Antibody mutations at a mixed polar and nonpolar site on a DUF2249 domain-containing protein

The site on this DUF2249 domain-containing protein posed a problem of mixed chemistry. Lysine, arginine, aspartate and histidine side chains lay among prolines and aliphatic residues, so a binder had to cover nonpolar surface without stranding polar groups away from water. The binder was an antibody Fv, numbered sequentially along each chain. All complexes were modeled, and the binding outcomes drawn from them are predictions, not measurements.

Target sequence: MSNFAATVDVRIYEPKDKRTTILKTFENINIGETMELVNDHDPRPLYDHFNVRFPNKFEWNYLEQGPELWRIGITKK

Starting Fv: VH: QVQLVQSGAEVKKPGSSVKVSCKASGGTFSRYEFSWVRQAPGQGLEWMGGIYLFYDFTNYAQKFQGRVTITADESTSTAYMELSSLRSEDTAVYYCARTNPRWGYYSLLYWGRGTLVTVSS VL: DIQMTQSPSTLSASVGDRVTITCRASEGTGEYLAWYQQKPGKAPKLLIYKTVNLQSGVPSRFSGSRSGTEFTLTISSLQPDDFATYYCQQGKKSPTTFGGGTKVEIK

The predicted pose of the binder on its target:
Amino acid sequence: MSNFAATVDVRIYEPKDKRTTILKTFENINIGETMELVNDHDPRPLYDHFNVRFPNKFEWNYLEQGPELWRIGITKK
Amino acid sequence: QVQLVQSGAEVKKPGSSVKVSCKASGGTFSRYEFSWVRQAPGQGLEWMGGIYLFYDFTNYAQKFQGRVTITADESTSTAYMELSSLRSEDTAVYYCARTNPRWGYYSLLYWGRGTLVTVSS
Amino acid sequence: DIQMTQSPSTLSASVGDRVTITCRASEGTGEYLAWYQQKPGKAPKLLIYKTVNLQSGVPSRFSGSRSGTEFTLTISSLQPDDFATYYCQQGKKSPTTFGGGTKVEIK
Repeated sequence: MSNFAATVDVRIYEPKDKRTTILKTFENINIGETMELVNDHDPRPLYDHFNVRFPNKFEWNYLEQGPELWRIGITKK
Repeated sequence: QVQLVQSGAEVKKPGSSVKVSCKASGGTFSRYEFSWVRQAPGQGLEWMGGIYLFYDFTNYAQKFQGRVTITADESTSTAYMELSSLRSEDTAVYYCARTNPRWGYYSLLYWGRGTLVTVSS
Repeated sequence: DIQMTQSPSTLSASVGDRVTITCRASEGTGEYLAWYQQKPGKAPKLLIYKTVNLQSGVPSRFSGSRSGTEFTLTISSLQPDDFATYYCQQGKKSPTTFGGGTKVEIK
């Protein structure tokens, strides 16, 4: 069952709005909830950023791995 | 095909700063990512940091935190690396490089020719 | 930081030899390992990404493999163009880190 507390499709935002929207969405979901991130390429640099910003506070699960559509579930811990 | 053109060699005194440029040309994607890697004479490769314009953030290696500033100008497709408080051990060739984000982040596919920075009194 | 221990540091070989270079990671990297070739005065050149995938234009005599935290670059039959220094790089964890290099020299 795809129970996402929020979905953020970063393909439609300007760069500064991508980072802000992703971070605000993660901060606003509850512990145990999952946000969906949708992108057109592997968002691995964002995973690295999450490890700096939210160490040990999230799980990162690839739901779809391209080549055209990338979907990630980010669960708050 | 991505081409990376770096600014020319520089000679600096200890305590000063250097700013190296890296202009990208080619490619059809609006994904601008620049990594900076240095190599001291006769030594191995050392990643300094990267700027990820798609997400509007930078990451720095801890060793360089506080001395390095990486910036970019998207309108000119140019990245910059500034290293301050230079020491003789900062003498190195400084490379800019970019990934192909489809197949492996941090796998540096496109490289500039390097910029030699010599720090001597 | 993930330390990459590369061995040997120098290797003497003849044209036609099978050459094996290893990298050991201080912790798990998954598949996020690349190999580079560098000739004097030149920038590094990507050979292999994600452990096993040959970059376009790289000869098939190059291959990569993994066993746990140990990664291997193999050149099945060394050619004159292959005398160079080789580096591994892990991309699992920031900061990305390189092995110390292996210089492949003519015997």

At the start, heavy CDR-H2 lay across the target from P15 and R19 to H41 and P45, while CDR-H3 and light CDR-L3 met target R44 and D48. Each mutant was built on and compared with the best design so far, called the template.

Heavy Y55F removed the hydroxyl from a CDR-H2 tyrosine that hydrogen-bonded to target N39 and H41 and rested on P43. Computed binding was about unchanged, and the template was kept. The phenylalanine contacted target V10, K18, I22, P43 and L46, and heavy Y52 gained a hydrogen bond to H41, while heavy D56 lost contact with target P15 and K16. Wider nonpolar contact may have offset the lost hydrogen bonds.

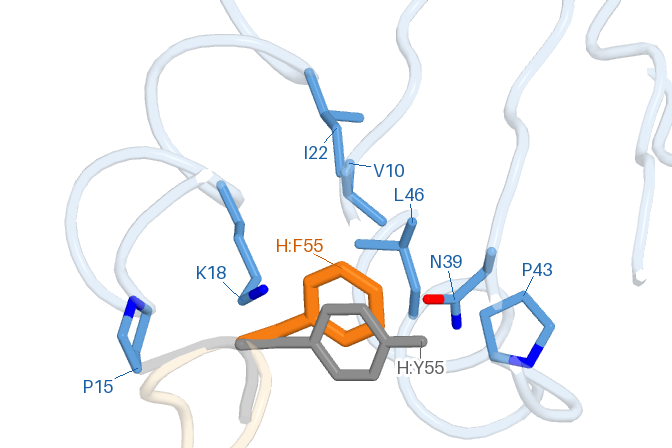
Heavy Y55F near target V10, N39, P43 and L46, with the old side chain in gray, the new one in orange and target residues in blue. In every panel, a dashed line is a polar contact in that particular model; the text follows the consensus of the predictions, so the two can differ.

Heavy F54L/Y105R replaced two aromatic residues. F54 in CDR-H2 had lain against target K18, N39 and H41, and Y105 in CDR-H3 against target R44 and P45. The mutant was a poorer predicted binder and was dropped. It could not be placed reliably on the target, so its contacts were unknown. Leucine lacks a flat ring, and arginine could have been repelled by target R44, but the two effects were not separated.

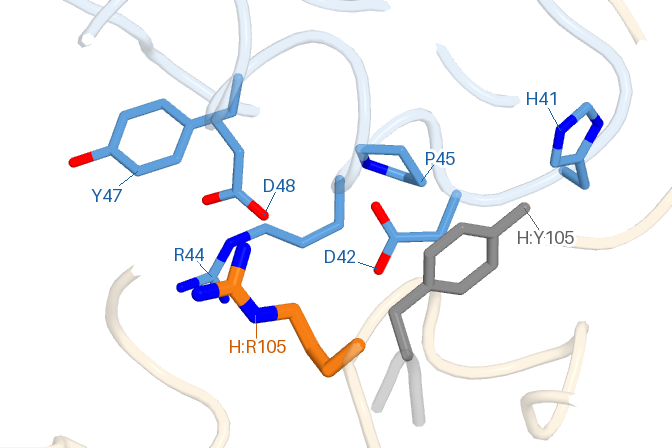
Heavy Y105R, laid onto the template's pose, near target D42, R44 and P45.

Heavy Y105H with light S94A changed the same tyrosine beside target R44 and P45, along with a CDR-L3 serine that touched target D48. The pair was predicted to improve binding and became the template. Heavy H105 only grazed R44, light A94 kept the D48 contact and added a backbone hydrogen bond to it, and light Y32 gained a hydrogen bond to R44. The smaller side chains may have let the light chain settle more favorably, although neither mutation could be credited alone.

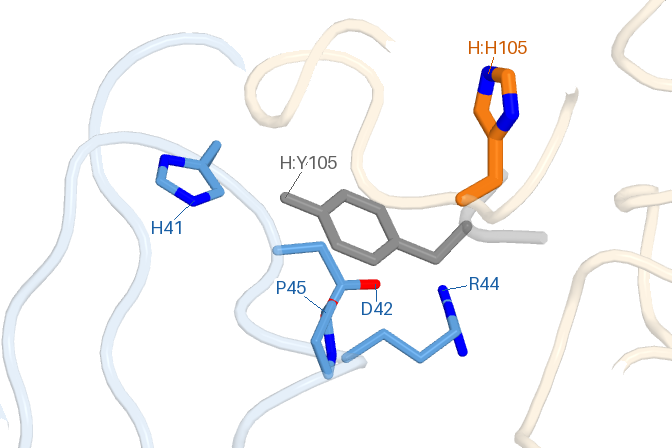
Heavy Y105H near target H41, D42, R44 and P45.

Heavy F54G with light A94V removed the ring lying against target K18 and H41 and enlarged the alanine at target D48. Computed binding went down, and the mutant was not retained. No dependable complex emerged. Glycine could have left a gap and loosened CDR-H2, or the branched valine could have disturbed the backbone hydrogen bond to D48.

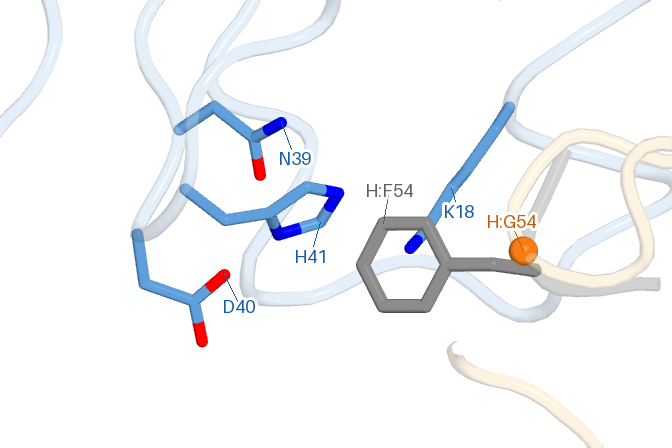
Heavy F54G beside target K18, N39, D40 and H41.

Heavy G104I/Y106V altered CDR-H3, where G104 skimmed target D42 and R44, and Y106 rested on P45 and hydrogen-bonded to D48. This combination was expected to hurt binding severely and was discarded. Its position on the target was uncertain. Valine could not supply the tyrosine's hydrogen bond, and isoleucine might have crowded a loop that relied on glycine's small size and flexibility.

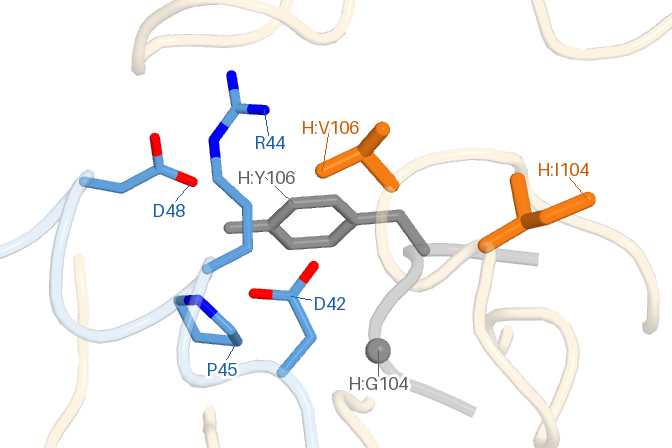
Heavy G104I/Y106V near target D42, R44, P45 and D48.

Heavy F54S/Y106L exchanged the ring at target K18 and H41 and the tyrosine at target P45 and D48. The result was a much poorer predicted binder, and the template stood. Modeling gave no trustworthy arrangement. Serine probably covered too little surface, and leucine offered the aspartate no hydrogen-bond donor, though their shares of the loss were unknown.

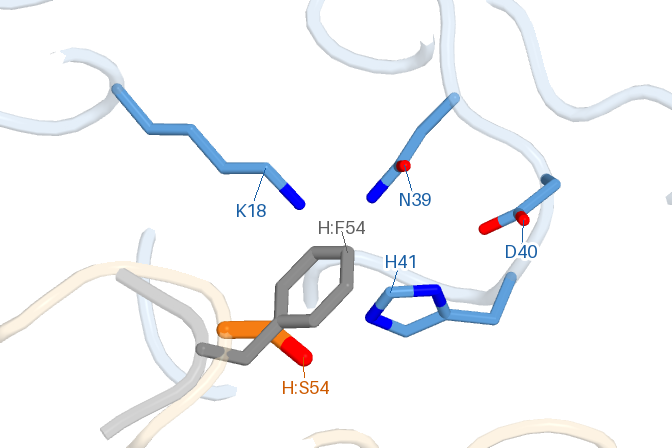
Heavy F54S beside target K18, N39, D40 and H41.

Heavy T58S/Y106W paired a small change to a CDR-H2 threonine, marginally in contact with target H49, with a larger ring in place of the tyrosine at target P45 and D48. Computed binding fell sharply, and neither mutation was kept. The binding mode was unresolved. Tryptophan is bulkier than tyrosine and holds its donor elsewhere, so aromatic character alone may not have sufficed, but T58S could also have contributed.

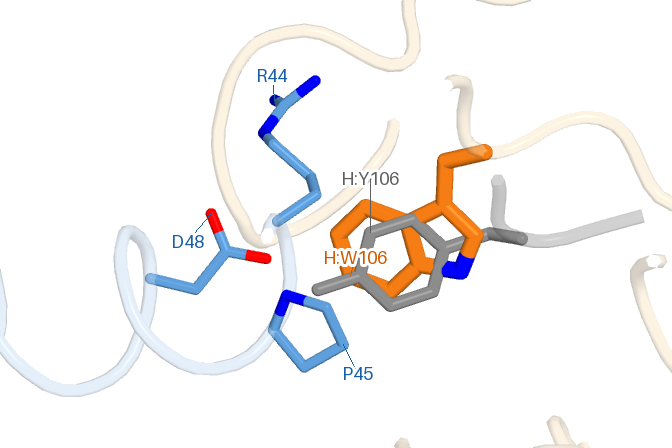
Heavy Y106W near target R44, P45 and D48.

Heavy F54Y added a hydroxyl to the ring that contacted target K18 and H41. This mutant was a far better predicted binder and became the template, carrying heavy Y105H and light S94A with it. The tyrosine kept the earlier contacts, reached target V10 and hydrogen-bonded to N39, although light Y32 lost its hydrogen bond to target R44. The gain belonged to this single mutation, most likely because it preserved the ring's fit while giving the asparagine a polar partner.

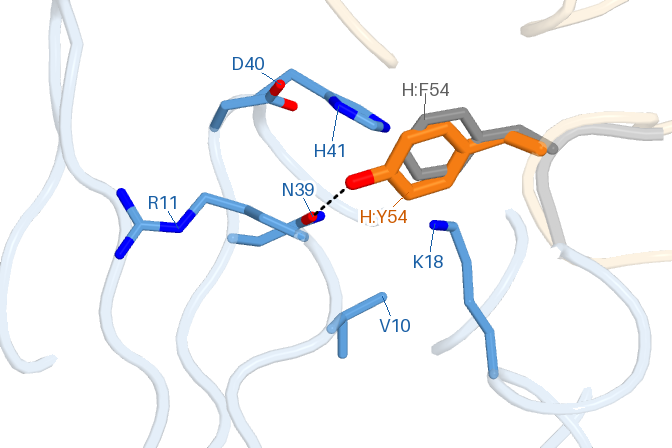
Heavy F54Y among target V10, K18, N39 and H41.

Heavy Y52D put a carboxylate in place of a CDR-H2 ring that lay on target P45. It was predicted to impair binding greatly and was set aside. The aspartate still touched P45, but heavy Y54 lost target V10, and heavy Y55 lost its hydrogen bond to H41 while gaining contact with K18 and I22. A short charged group was probably a poor cover for proline, and the tyrosine may also have helped position its neighbors.

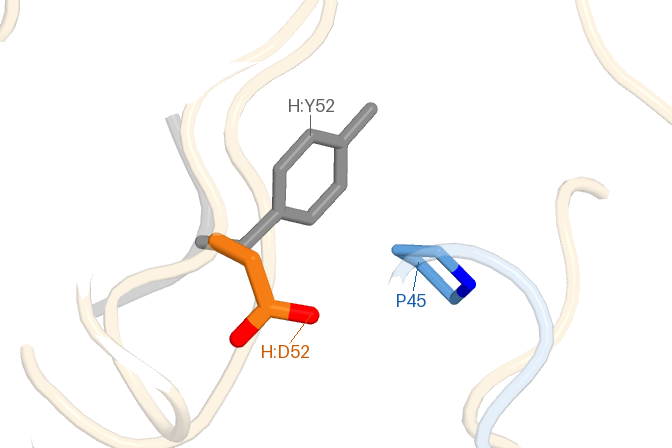
Heavy Y52D beside target P45.

Heavy Y32D/Y54S changed a CDR-H1 tyrosine with no persistent target contact and the tyrosine that met target V10, K18, N39 and H41. Computed binding dropped steeply, so the template remained. Heavy D32 made no lasting contact either, and S54 only brushed target P15 and K18. Heavy P101 gained contact with target H41, and heavy H105 with P45 and the D42 backbone, while heavy D56 lost P15 and heavy Y106 lost its packing against D48. Loss of the ring and its N39 hydrogen bond was a plausible cause, though an indirect effect of Y32D was not excluded.

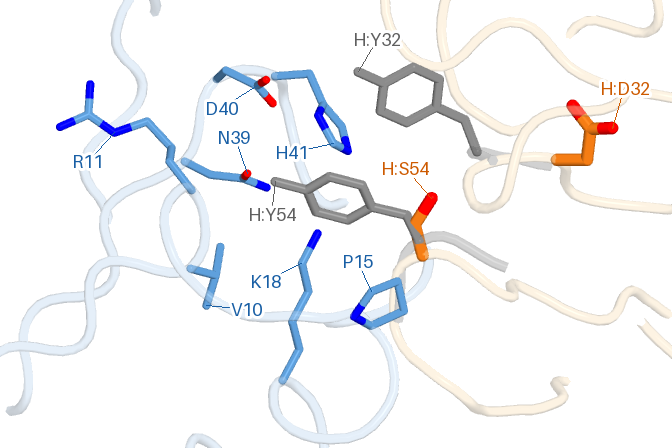
Heavy Y32D/Y54S, shown with target V10, P15, K18, N39 and H41.

Heavy Y55D/F57H made CDR-H2 more polar. Y55 had hydrogen-bonded to target N39 and H41 and touched P43 and L46, while F57 had lain against target R19, P45, L46 and H49. The pair was expected to hurt binding badly and was rejected. No reliable pose was found. Given the tolerance of Y55F, the loss may have reflected reduced nonpolar cover around target L46, or a buried charge, more than the missing hydroxyl.

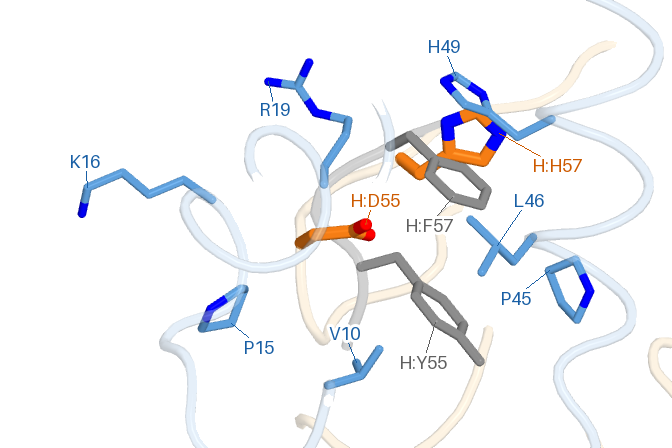
Heavy Y55D/F57H, laid onto the template's pose, near target R19, P45, L46 and H49.

Heavy Y106E with light A94N replaced two partners of target D48: the tyrosine, which hydrogen-bonded to it and also touched R44 and P45, and the alanine, which bonded to it through the backbone. Predicted binding was much weaker, and the template was unchanged. Heavy E106 made only slight contact with R44, as did light N94 with D48. Heavy F57 lost target L46 and H49, heavy Y55 traded P43 for P45, and light G91 gained a backbone hydrogen bond to R44. The lost bonds to D48, perhaps with repulsion between carboxylates, offered a likely explanation.

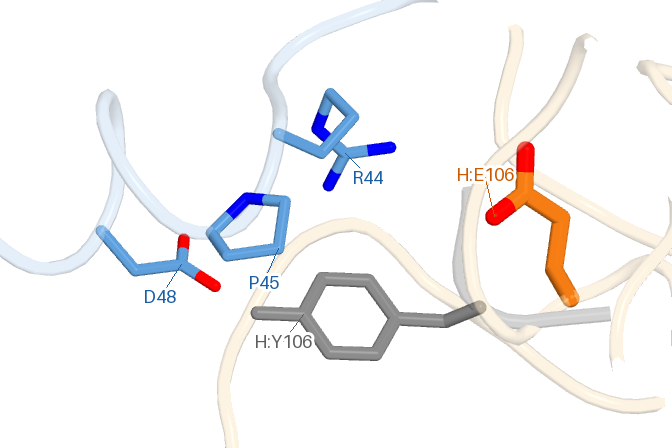
Heavy Y106E near target R44, P45 and D48.

Heavy Y32W/L53Y enlarged the CDR-H1 tyrosine that lacked a stable target contact and a CDR-H2 leucine that grazed target P15. The mutant was a far poorer predicted binder and was not carried forward. The new residues touched the target as little as the old ones had, so the contacts did not explain the loss.

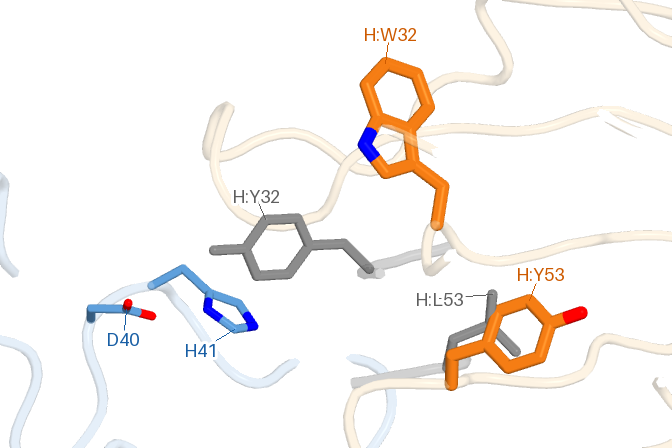
Heavy Y32W/L53Y, shown with target D40 and H41.

Heavy Y54L substituted an aliphatic side chain for the tyrosine that contacted target V10, K18 and H41 and hydrogen-bonded to N39. Computed binding went down greatly, and the tyrosine was retained. The mutant had no well-defined placement. As a single change, it suggested that hydrophobicity could not stand in for a flat ring with a polar tip, in keeping with the other non-aromatic residues tried here.

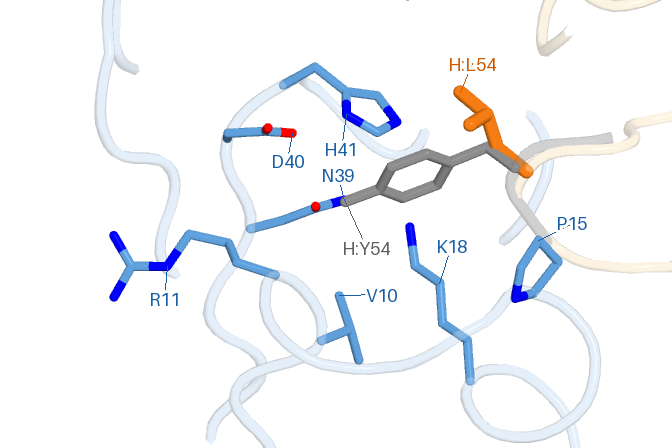
Heavy Y54L among target V10, K18, N39 and H41.

Heavy R102V replaced a CDR-H3 arginine that was only marginally in contact with target H41. It was predicted to impair binding strongly and was discarded. The valine made no sustained target contact, heavy Y106 lost target R44 and P45, and light Y32 lost its packing against target D42. The arginine may have supported the loop's shape, or its charge may have suited the nearby target aspartates.

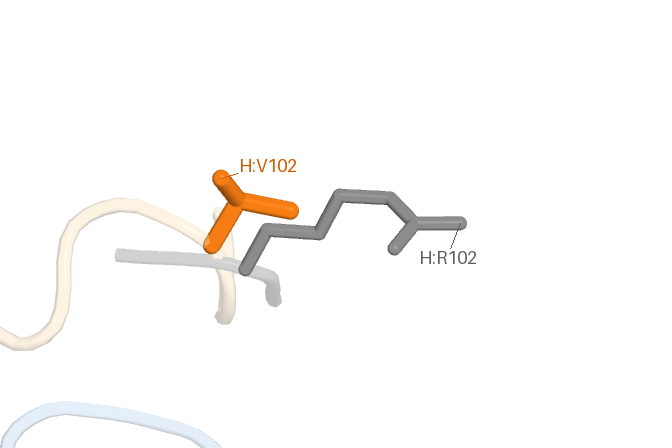
Heavy R102V, with no target residue close enough to be drawn.

The best design overall combined heavy F54Y/Y105H with light S94A. It was a far better predicted binder than the starting Fv, and its interface was modeled with confidence.

Final Fv: VH: QVQLVQSGAEVKKPGSSVKVSCKASGGTFSRYEFSWVRQAPGQGLEWMGGIYLYYDFTNYAQKFQGRVTITADESTSTAYMELSSLRSEDTAVYYCARTNPRWGHYSLLYWGRGTLVTVSS VL: DIQMTQSPSTLSASVGDRVTITCRASEGTGEYLAWYQQKPGKAPKLLIYKTVNLQSGVPSRFSGSRSGTEFTLTISSLQPDDFATYYCQQGKKAPTTFGGGTKVEIK

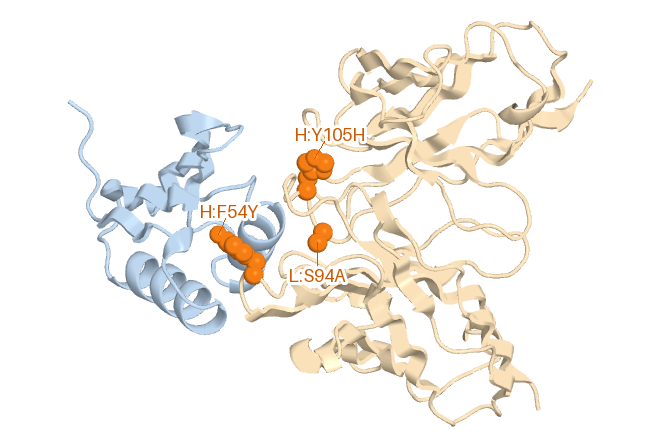
The final complex, with the target in pale blue, the binder in pale orange and the side chains that differ from the start as orange spheres.

The predictions favored an aromatic CDR-H2. The clearest preference was for tyrosine at heavy 54, against target V10, K18 and H41 and hydrogen-bonded to N39. Heavy Y52 covered target P45, heavy 55 accepted tyrosine or phenylalanine near target P43 and L46, and heavy F57 spanned target R19 to H49. Heavy D56 formed a salt bridge with target R19, but was never varied.

Around target R44 and D48, the models favored tyrosine at heavy 106, although it was only ever changed alongside another residue, and heavy H105 together with a small alanine at light 94. The backbones of light K92 and A94 bonded to target R44 and D48 respectively, and light Y32 hydrogen-bonded to target D42 and Y62. The predictions argued against small or aliphatic residues at heavy 54 and against carboxylates in place of the interface tyrosines. They also cautioned against treating residues with little target contact as free to change, since both heavy R102V and heavy Y32W/L53Y greatly lowered computed binding.